# Mutational analysis of a nanobody against a LAGLIDADG domain-containing protein

The starting design is a 125-residue nanobody modelled against a bacterial homing endonuclease LAGLIDADG domain-containing protein, with all three CDR loops touching the target.

Target sequence: MTLGSFVRKRKYLFWSTKNYDGLSKEAVVEGILNYGDMNDVRELISLLGIQVVAKIFHEQTNRPRINYRPEVKNYFQLYFQKYA

Starting design: QVQLQESGGGLVQAGGSLRLSCTTSGFTSSIPLISWFRQAPGEEREFVGEIKKLNGFTRYADSVKGRFTISRDNAKNTFYLQMNSLKTEDTAVYYCARGGIVYRGGSWQKEYDPWGQGTQVTVSS

Structure prediction before any mutation:
């Protein structure tokens, strides 16, 4: 399964993107962790591997401007601390 | 298709409370978040708050923090806006909307479709 096909199966969440195949791993991780349900998160981890997802998350939350709500950031910090 | 209908609006005195409902129908499993907006006469729609389906996380506009609470009842496909300590400036038509995300300009942006029809809240004196 490609990243693009993973996104296309989730059109309930991912609206009006003109290039599903052009989305980076980083963009998809940001979208799913912020807005997806827990099944979407588990399927993303199955696709990319938990070490890859955790690494992307840590890079995304370790910069001057972060696109994560504090509650979401705290949840996934603990999640990856426990499981990655 | 998803449809949204607000209810529970009415006339209430300042300091009072009111609970609005947003009843959803159609493909309700396709609702990642529900947002509440309000619009006073001659004003643009103003964000009030939202609730995320996955974990029930809520976020509120500063003007309503501590007074308004959003909750859900998944069995009834209904979302609630509990409004306490109402002020005359809370007078508006209140809307609920289904939210989703669009990748635009290097970031995710929220978009809203569909919108409910709205319910009037009037806070007197």
């Amino acid at each position: 399964m490609t990243l693009g096909s993973f996104v296309r199966k989730r059109k309930y969440l991912f609206w009006s993107t003109k290039n599903y195949d052009g989305l980076s791993k980083e963009a998809v991780v940001e979208g799913i962790l912020n807005y997806g349900d827990m099944n979407d998160v588990r399927e993303l981890i199955s696709l990319l591997g938990i070490q890859v997802v955790a690494k992307i998350f840590h890079e995304q939350t370790n910069r001057p401007r972060i696109n994560y709500r504090p509650e979401v950031k705290n949840y996934f910090q603990l999640y990856f601390q426990k499981y990655a | 298709q998803v449809q949204l209908q607000e209810s529970g609006g009415g006339l209430v005195q300042a300091g009072g409370s009111l609970r609005l409902s947003c009843t959803t129908s159609g493909f309700t499993s396709s609702i990642p978040l529900i947002s509440w907006f309000r619009q006073a006469p001659g004003e643009e729609r103003e964000f009030v708050g939202e609730i995320k389906k996955l974990n029930g996380f809520t976020r509120y506009a500063d003007s309503v923090k501590g007074r308004f609470t959003i909750s859900r009842d998944n069995a009834k496909n209904t979302f609630y806006l509990q409004m306490n300590s109402l002020k005359t400036e809370d007078t508006a038509v209140y809307y609920c909307a289904r939210g989703g995300i669009v990748y635009r300009g290097g970031s995710w942006q929220k978009e809203y479709d569909p919108w409910g029809q709205g319910t009037q809240v009037t806070v007197s004196s």

Numbering is sequential along each chain, and residues are the binder's unless marked as the target's. In CDR3, I101 forms backbone hydrogen bonds with target L13 and W15, while W108 lies against the helix carrying target A27, E30 and G31. CDR1 rests P32 on target Y12 and L13, and CDR2 reaches target N34, Y35, M38 and R69. All structures and binding outcomes here come from computation, not measurement.

Step 1. Relative to the starting design, K52R greatly strengthens the predicted association. Like the lysine, R52 hydrogen-bonds to the backbone of target N34 and packs against target Y35. It also approaches the like-charged target R69, whose salt bridge with E50 disappears. The guanidinium may fit this site better, but the contacts do not explain so large a gain. This variant becomes the current lead.

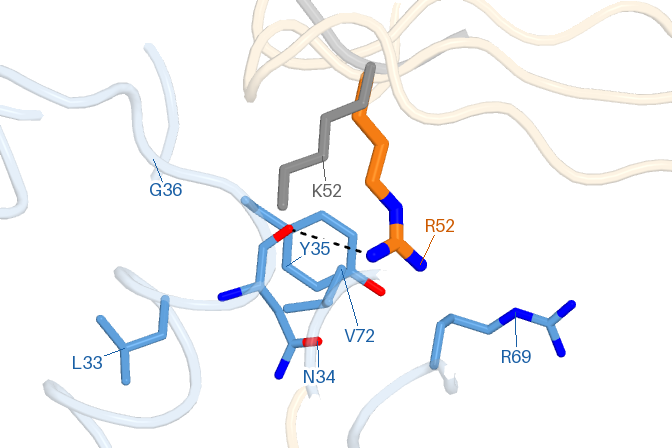
K52R near target N34, Y35 and R69, with the old side chain gray, the new one orange and target residues blue. Only one of the repeated predictions is pictured each time, with dashes for its possible hydrogen bonds; the text follows the consensus of the predictions, so the two can differ.

Step 2. Predicted affinity for the L54M/N55H variant goes up. Position 54 keeps target F76 and exchanges target M38 for target L33, G36 and D37. H55 takes over target M38 and adds a hydrogen bond to target Y75, which the asparagine only leaned on. Broader coverage probably helps, though neither mutation can be credited alone. Both are carried forward.

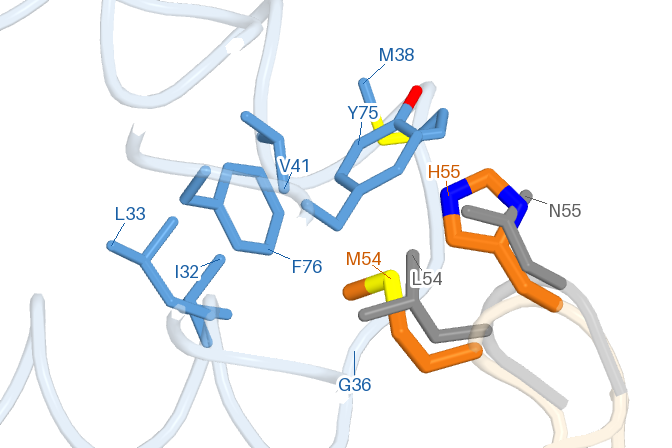
L54M/N55H among target L33, G36, M38, Y75 and F76.

Step 3. Taken as a pair, I101T/D113S is predicted to disfavor binding strongly and is discarded. T101 preserves the backbone pairing but loses the isoleucine's packing against target L13, F14 and G31. S113 touches target W15 as the aspartate did, so lost nonpolar contact at 101 is the likelier cause.

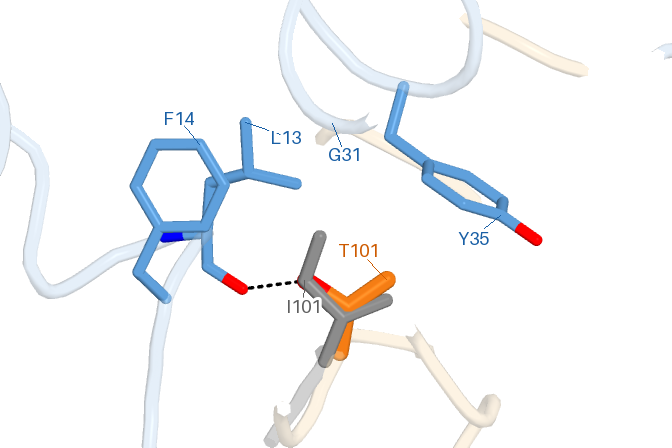
I101T beside target L13, F14, G31 and Y35.

Step 4. The R52D/M54V variant is modelled as a much weaker binder than the current lead, which stands. D52 gains a salt bridge with target R69 but gives up target N34 and Y35. The short valine only grazes the surface that methionine covered, and K53 loses its salt bridge with target D37. The new charge pair apparently cannot repay these losses.

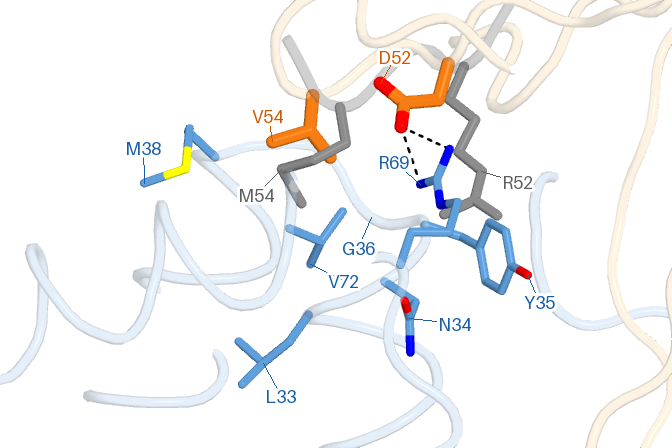
R52D/M54V near target N34, Y35, G36 and R69.

Step 5. The S29M/W108Y variant is dropped, with worse predicted binding. Position 29 remains marginal to target Y12. Y108 retains most of the tryptophan's contacts, including the hydrogen bond to the target A27 backbone, but no longer reaches target L23. This suggests that the larger ring matters.

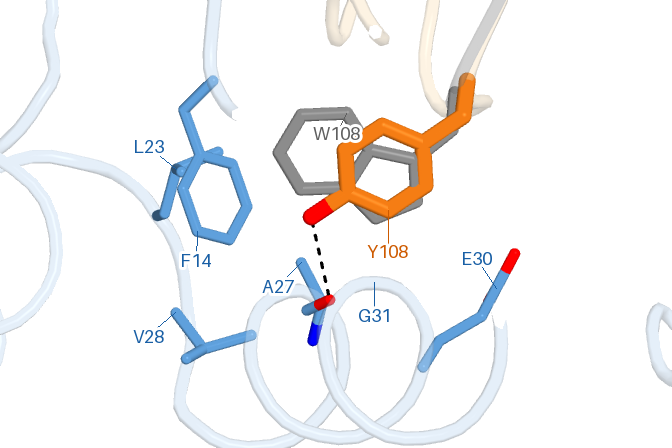
W108Y against target F14, L23, A27, E30 and G31.

Step 6. Relative to the current lead, F57Y leaves the predicted association about the same. Either ring rests on target E71 and V72, and the added hydroxyl finds no partner on the target. F57 stays.

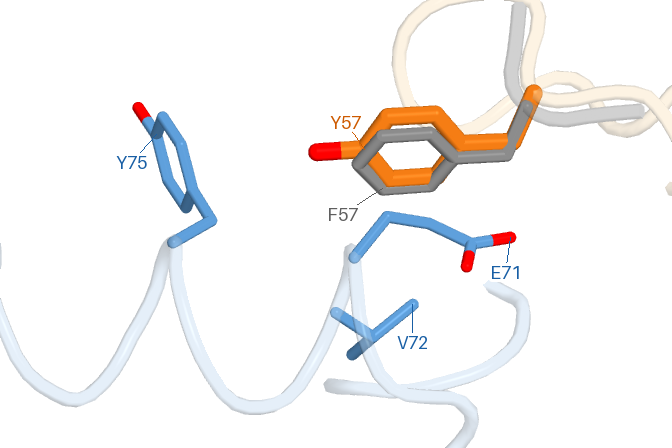
F57Y beside target E71, V72 and Y75.

Step 7. Predicted affinity for the G100S variant falls sharply. Glycine only brushes target L13 and W15, whereas serine hydrogen-bonds to the backbone of both. However, neighboring I101 loses its backbone bond with target W15, so the side chain seems to disrupt a more valuable pairing. G100 is retained.

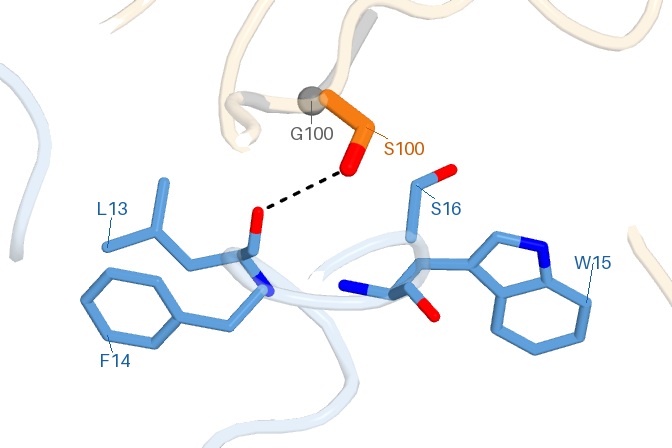
G100S along target L13, F14, W15 and S16.

Step 8. Taken on its own, V102Q appears to disfavor binding in the model and is set aside. Glutamine keeps the valine's contact with target W15 and adds target S16, while the salt bridge from K53 to target D37 is lost. A compact nonpolar group may suit the target's indole ring better than a flexible amide.

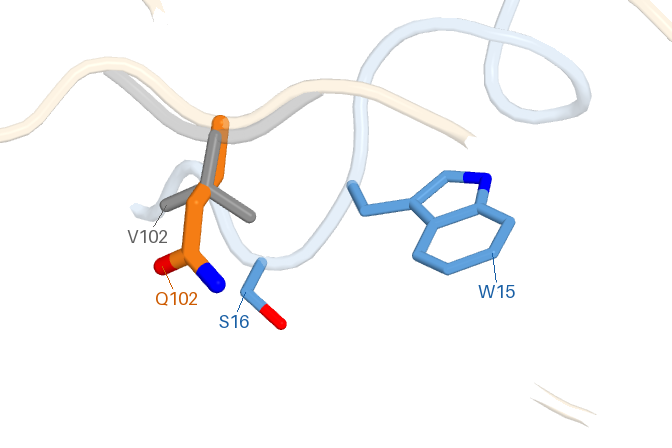
V102Q next to target W15 and S16.

Step 9. The P32V variant is expected to be a much weaker binder than the current lead. Proline contacts target Y12 and L13, but valine holds only the former. The proline ring may supply both a close fit and a constraint on CDR1, and it remains in place.

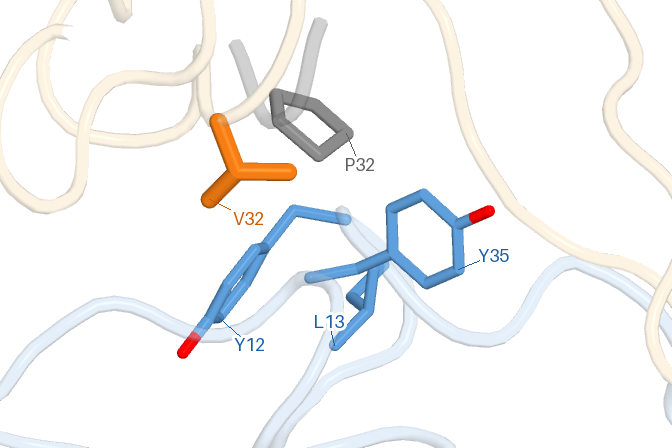
P32V near target Y12, L13 and Y35.

Step 10. The R59M/I101M variant is rejected, with far worse computed binding. M59 still touches target R69 and removes a like-charge pairing. M101 keeps the backbone bonds but, like threonine, packs only against target Y35. Position 101 thus seems to need isoleucine's shape as well as its hydrophobicity, although R59M may contribute.

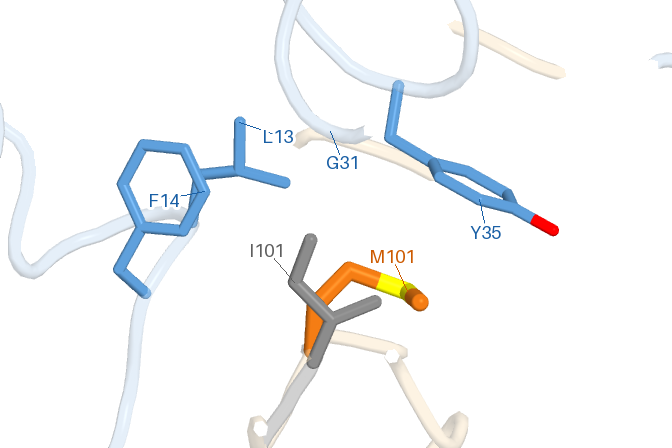
I101M beside target L13, F14, G31 and Y35.

Step 11. Relative to the current lead, S30H/I101E greatly weakens the predicted association and is not kept. The binder cannot be placed reliably, so its new contacts are unknown. S30 was peripheral, which makes a charge in the isoleucine's nonpolar site the more plausible cause.

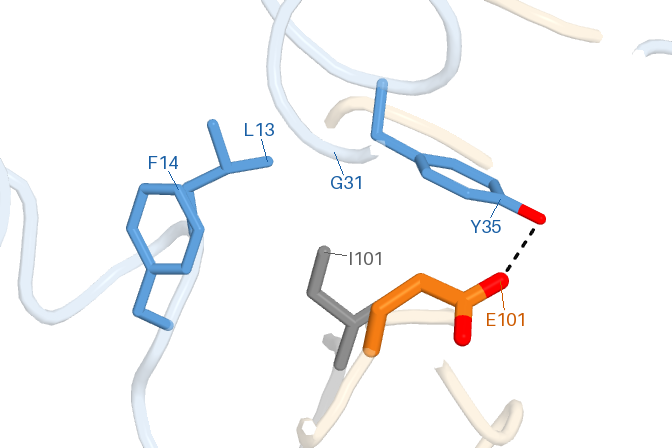
I101E with target L13, F14, G31 and Y35.

Step 12. Predicted affinity for the S29F/G100I variant drops steeply, leaving the current lead unchanged. F29 and I100 turn glancing contacts into packing against target Y12 and W15, respectively. Yet R52 loses its packing with target Y35, and M54 loses target L33 and G36. Bulk at 100 may shift the binder, consistent with the poor result for serine.

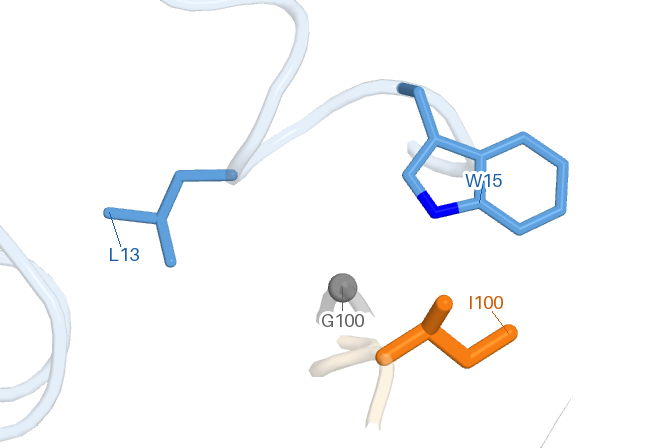
G100I near target L13 and W15.

Step 13. Taken together, S30M/K110E is predicted to favor binding. M30 settles against target Y12, which serine hardly reached. E110 keeps the lysine's packing with target Y35 and adds a hydrogen bond, as suits a carboxylate facing a phenol. M54 also gains a backbone bond with target G36. The two contributions cannot be separated, and both mutations enter the current lead.

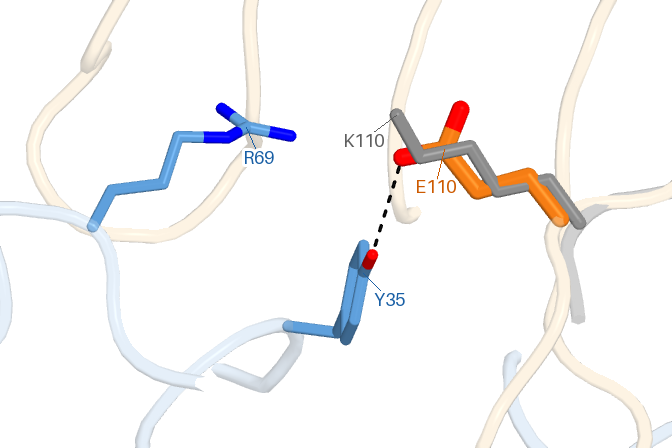
K110E near target Y35 and R69.

Step 14. The E50A/R52N variant is a weaker predicted binder than the current lead and is discarded. Neither residue at 50 makes steady target contact. N52 keeps the bond to the target N34 backbone but loses both packing and hydrogen bonding with target Y35, suggesting that arginine's reach and head group are useful.

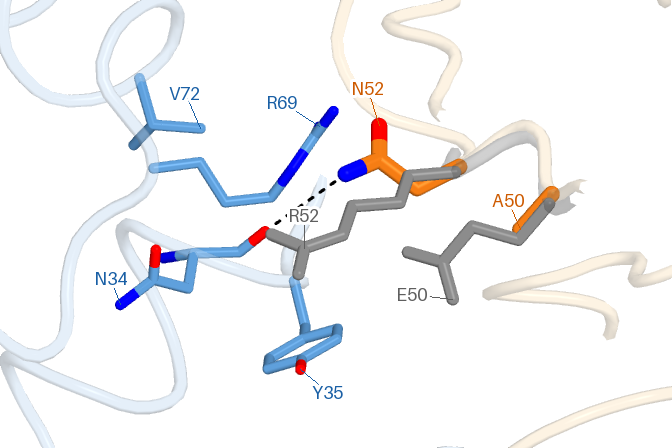
E50A/R52N near target N34, Y35 and R69.

Step 15. The I101Q/E111W variant is dropped, as it is predicted to bind far worse. Q101 hydrogen-bonds to the backbone of target L13 and G31, but the main-chain pairing and the packing against target L13 and F14 are gone. W111 contacts target W15 as the glutamate did, so suspicion again falls on position 101.

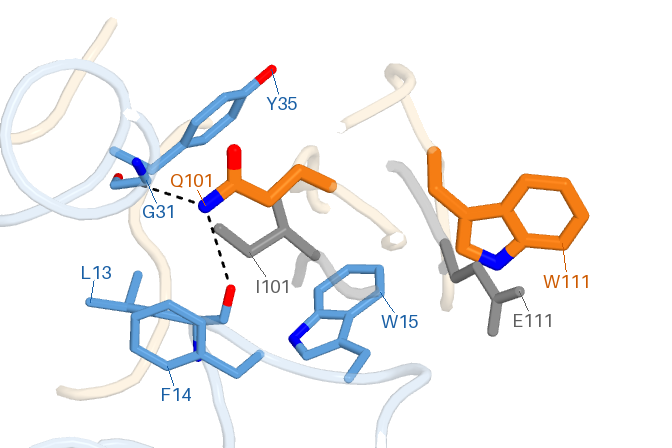
I101Q/E111W among target L13, F14, W15, G31 and Y35.

Step 16. Relative to the current lead, E50S/G99I weakens the modelled association and is not adopted. Position 50 still lacks steady contact, and I99 only skims target Y12 and W15. Elsewhere, P32 loses target L13 and R52 loses its hydrogen bond to target Y35, which points to an indirect effect on loop placement.

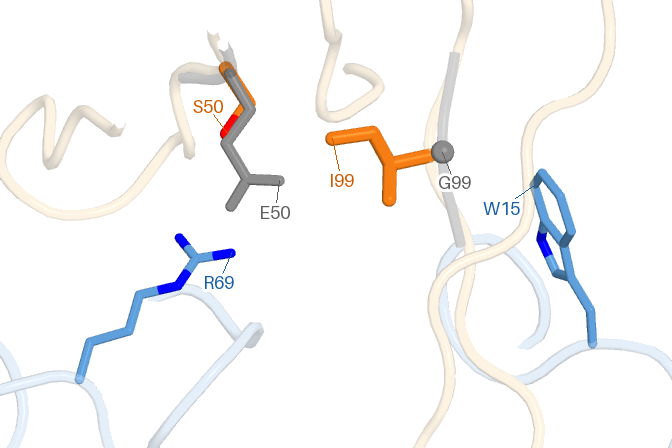
E50S/G99I with target W15 and R69.

The best design overall is S30M/K52R/L54M/N55H/K110E. It has a confidently modelled interface and is predicted to bind far better than the starting design.

Final design: QVQLQESGGGLVQAGGSLRLSCTTSGFTSMIPLISWFRQAPGEEREFVGEIRKMHGFTRYADSVKGRFTISRDNAKNTFYLQMNSLKTEDTAVYYCARGGIVYRGGSWQEEYDPWGQGTQVTVSS

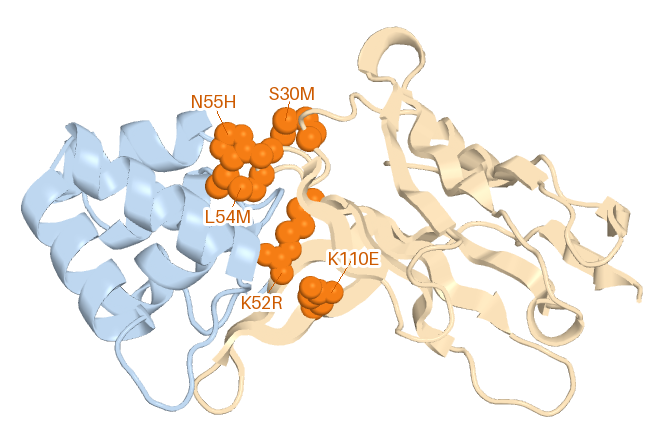
The final complex, with the target pale blue, the binder pale orange and side chains that differ from the start as orange spheres.

Along target Y12 to W15, the predictions favor proline at 32, glycine at 100, valine at 102 and isoleucine at 101 with its backbone pairing intact. A large aromatic at 108 appears to suit the adjacent helix, though 101 and 108 were changed only alongside other positions. Around target N34 and Y35, the predictions favor arginine at 52. Paired mutations also support glutamate at 110 with methionine at 30, and methionine at 54 with histidine at 55 reaching target F76 and Y75.

The predictions disfavor added bulk at 99 or 100, polar or unbranched replacements at 101, and short side chains at 52. New hydrogen bonds and salt bridges appear unhelpful when they cost the backbone pairing or the hold on target Y35.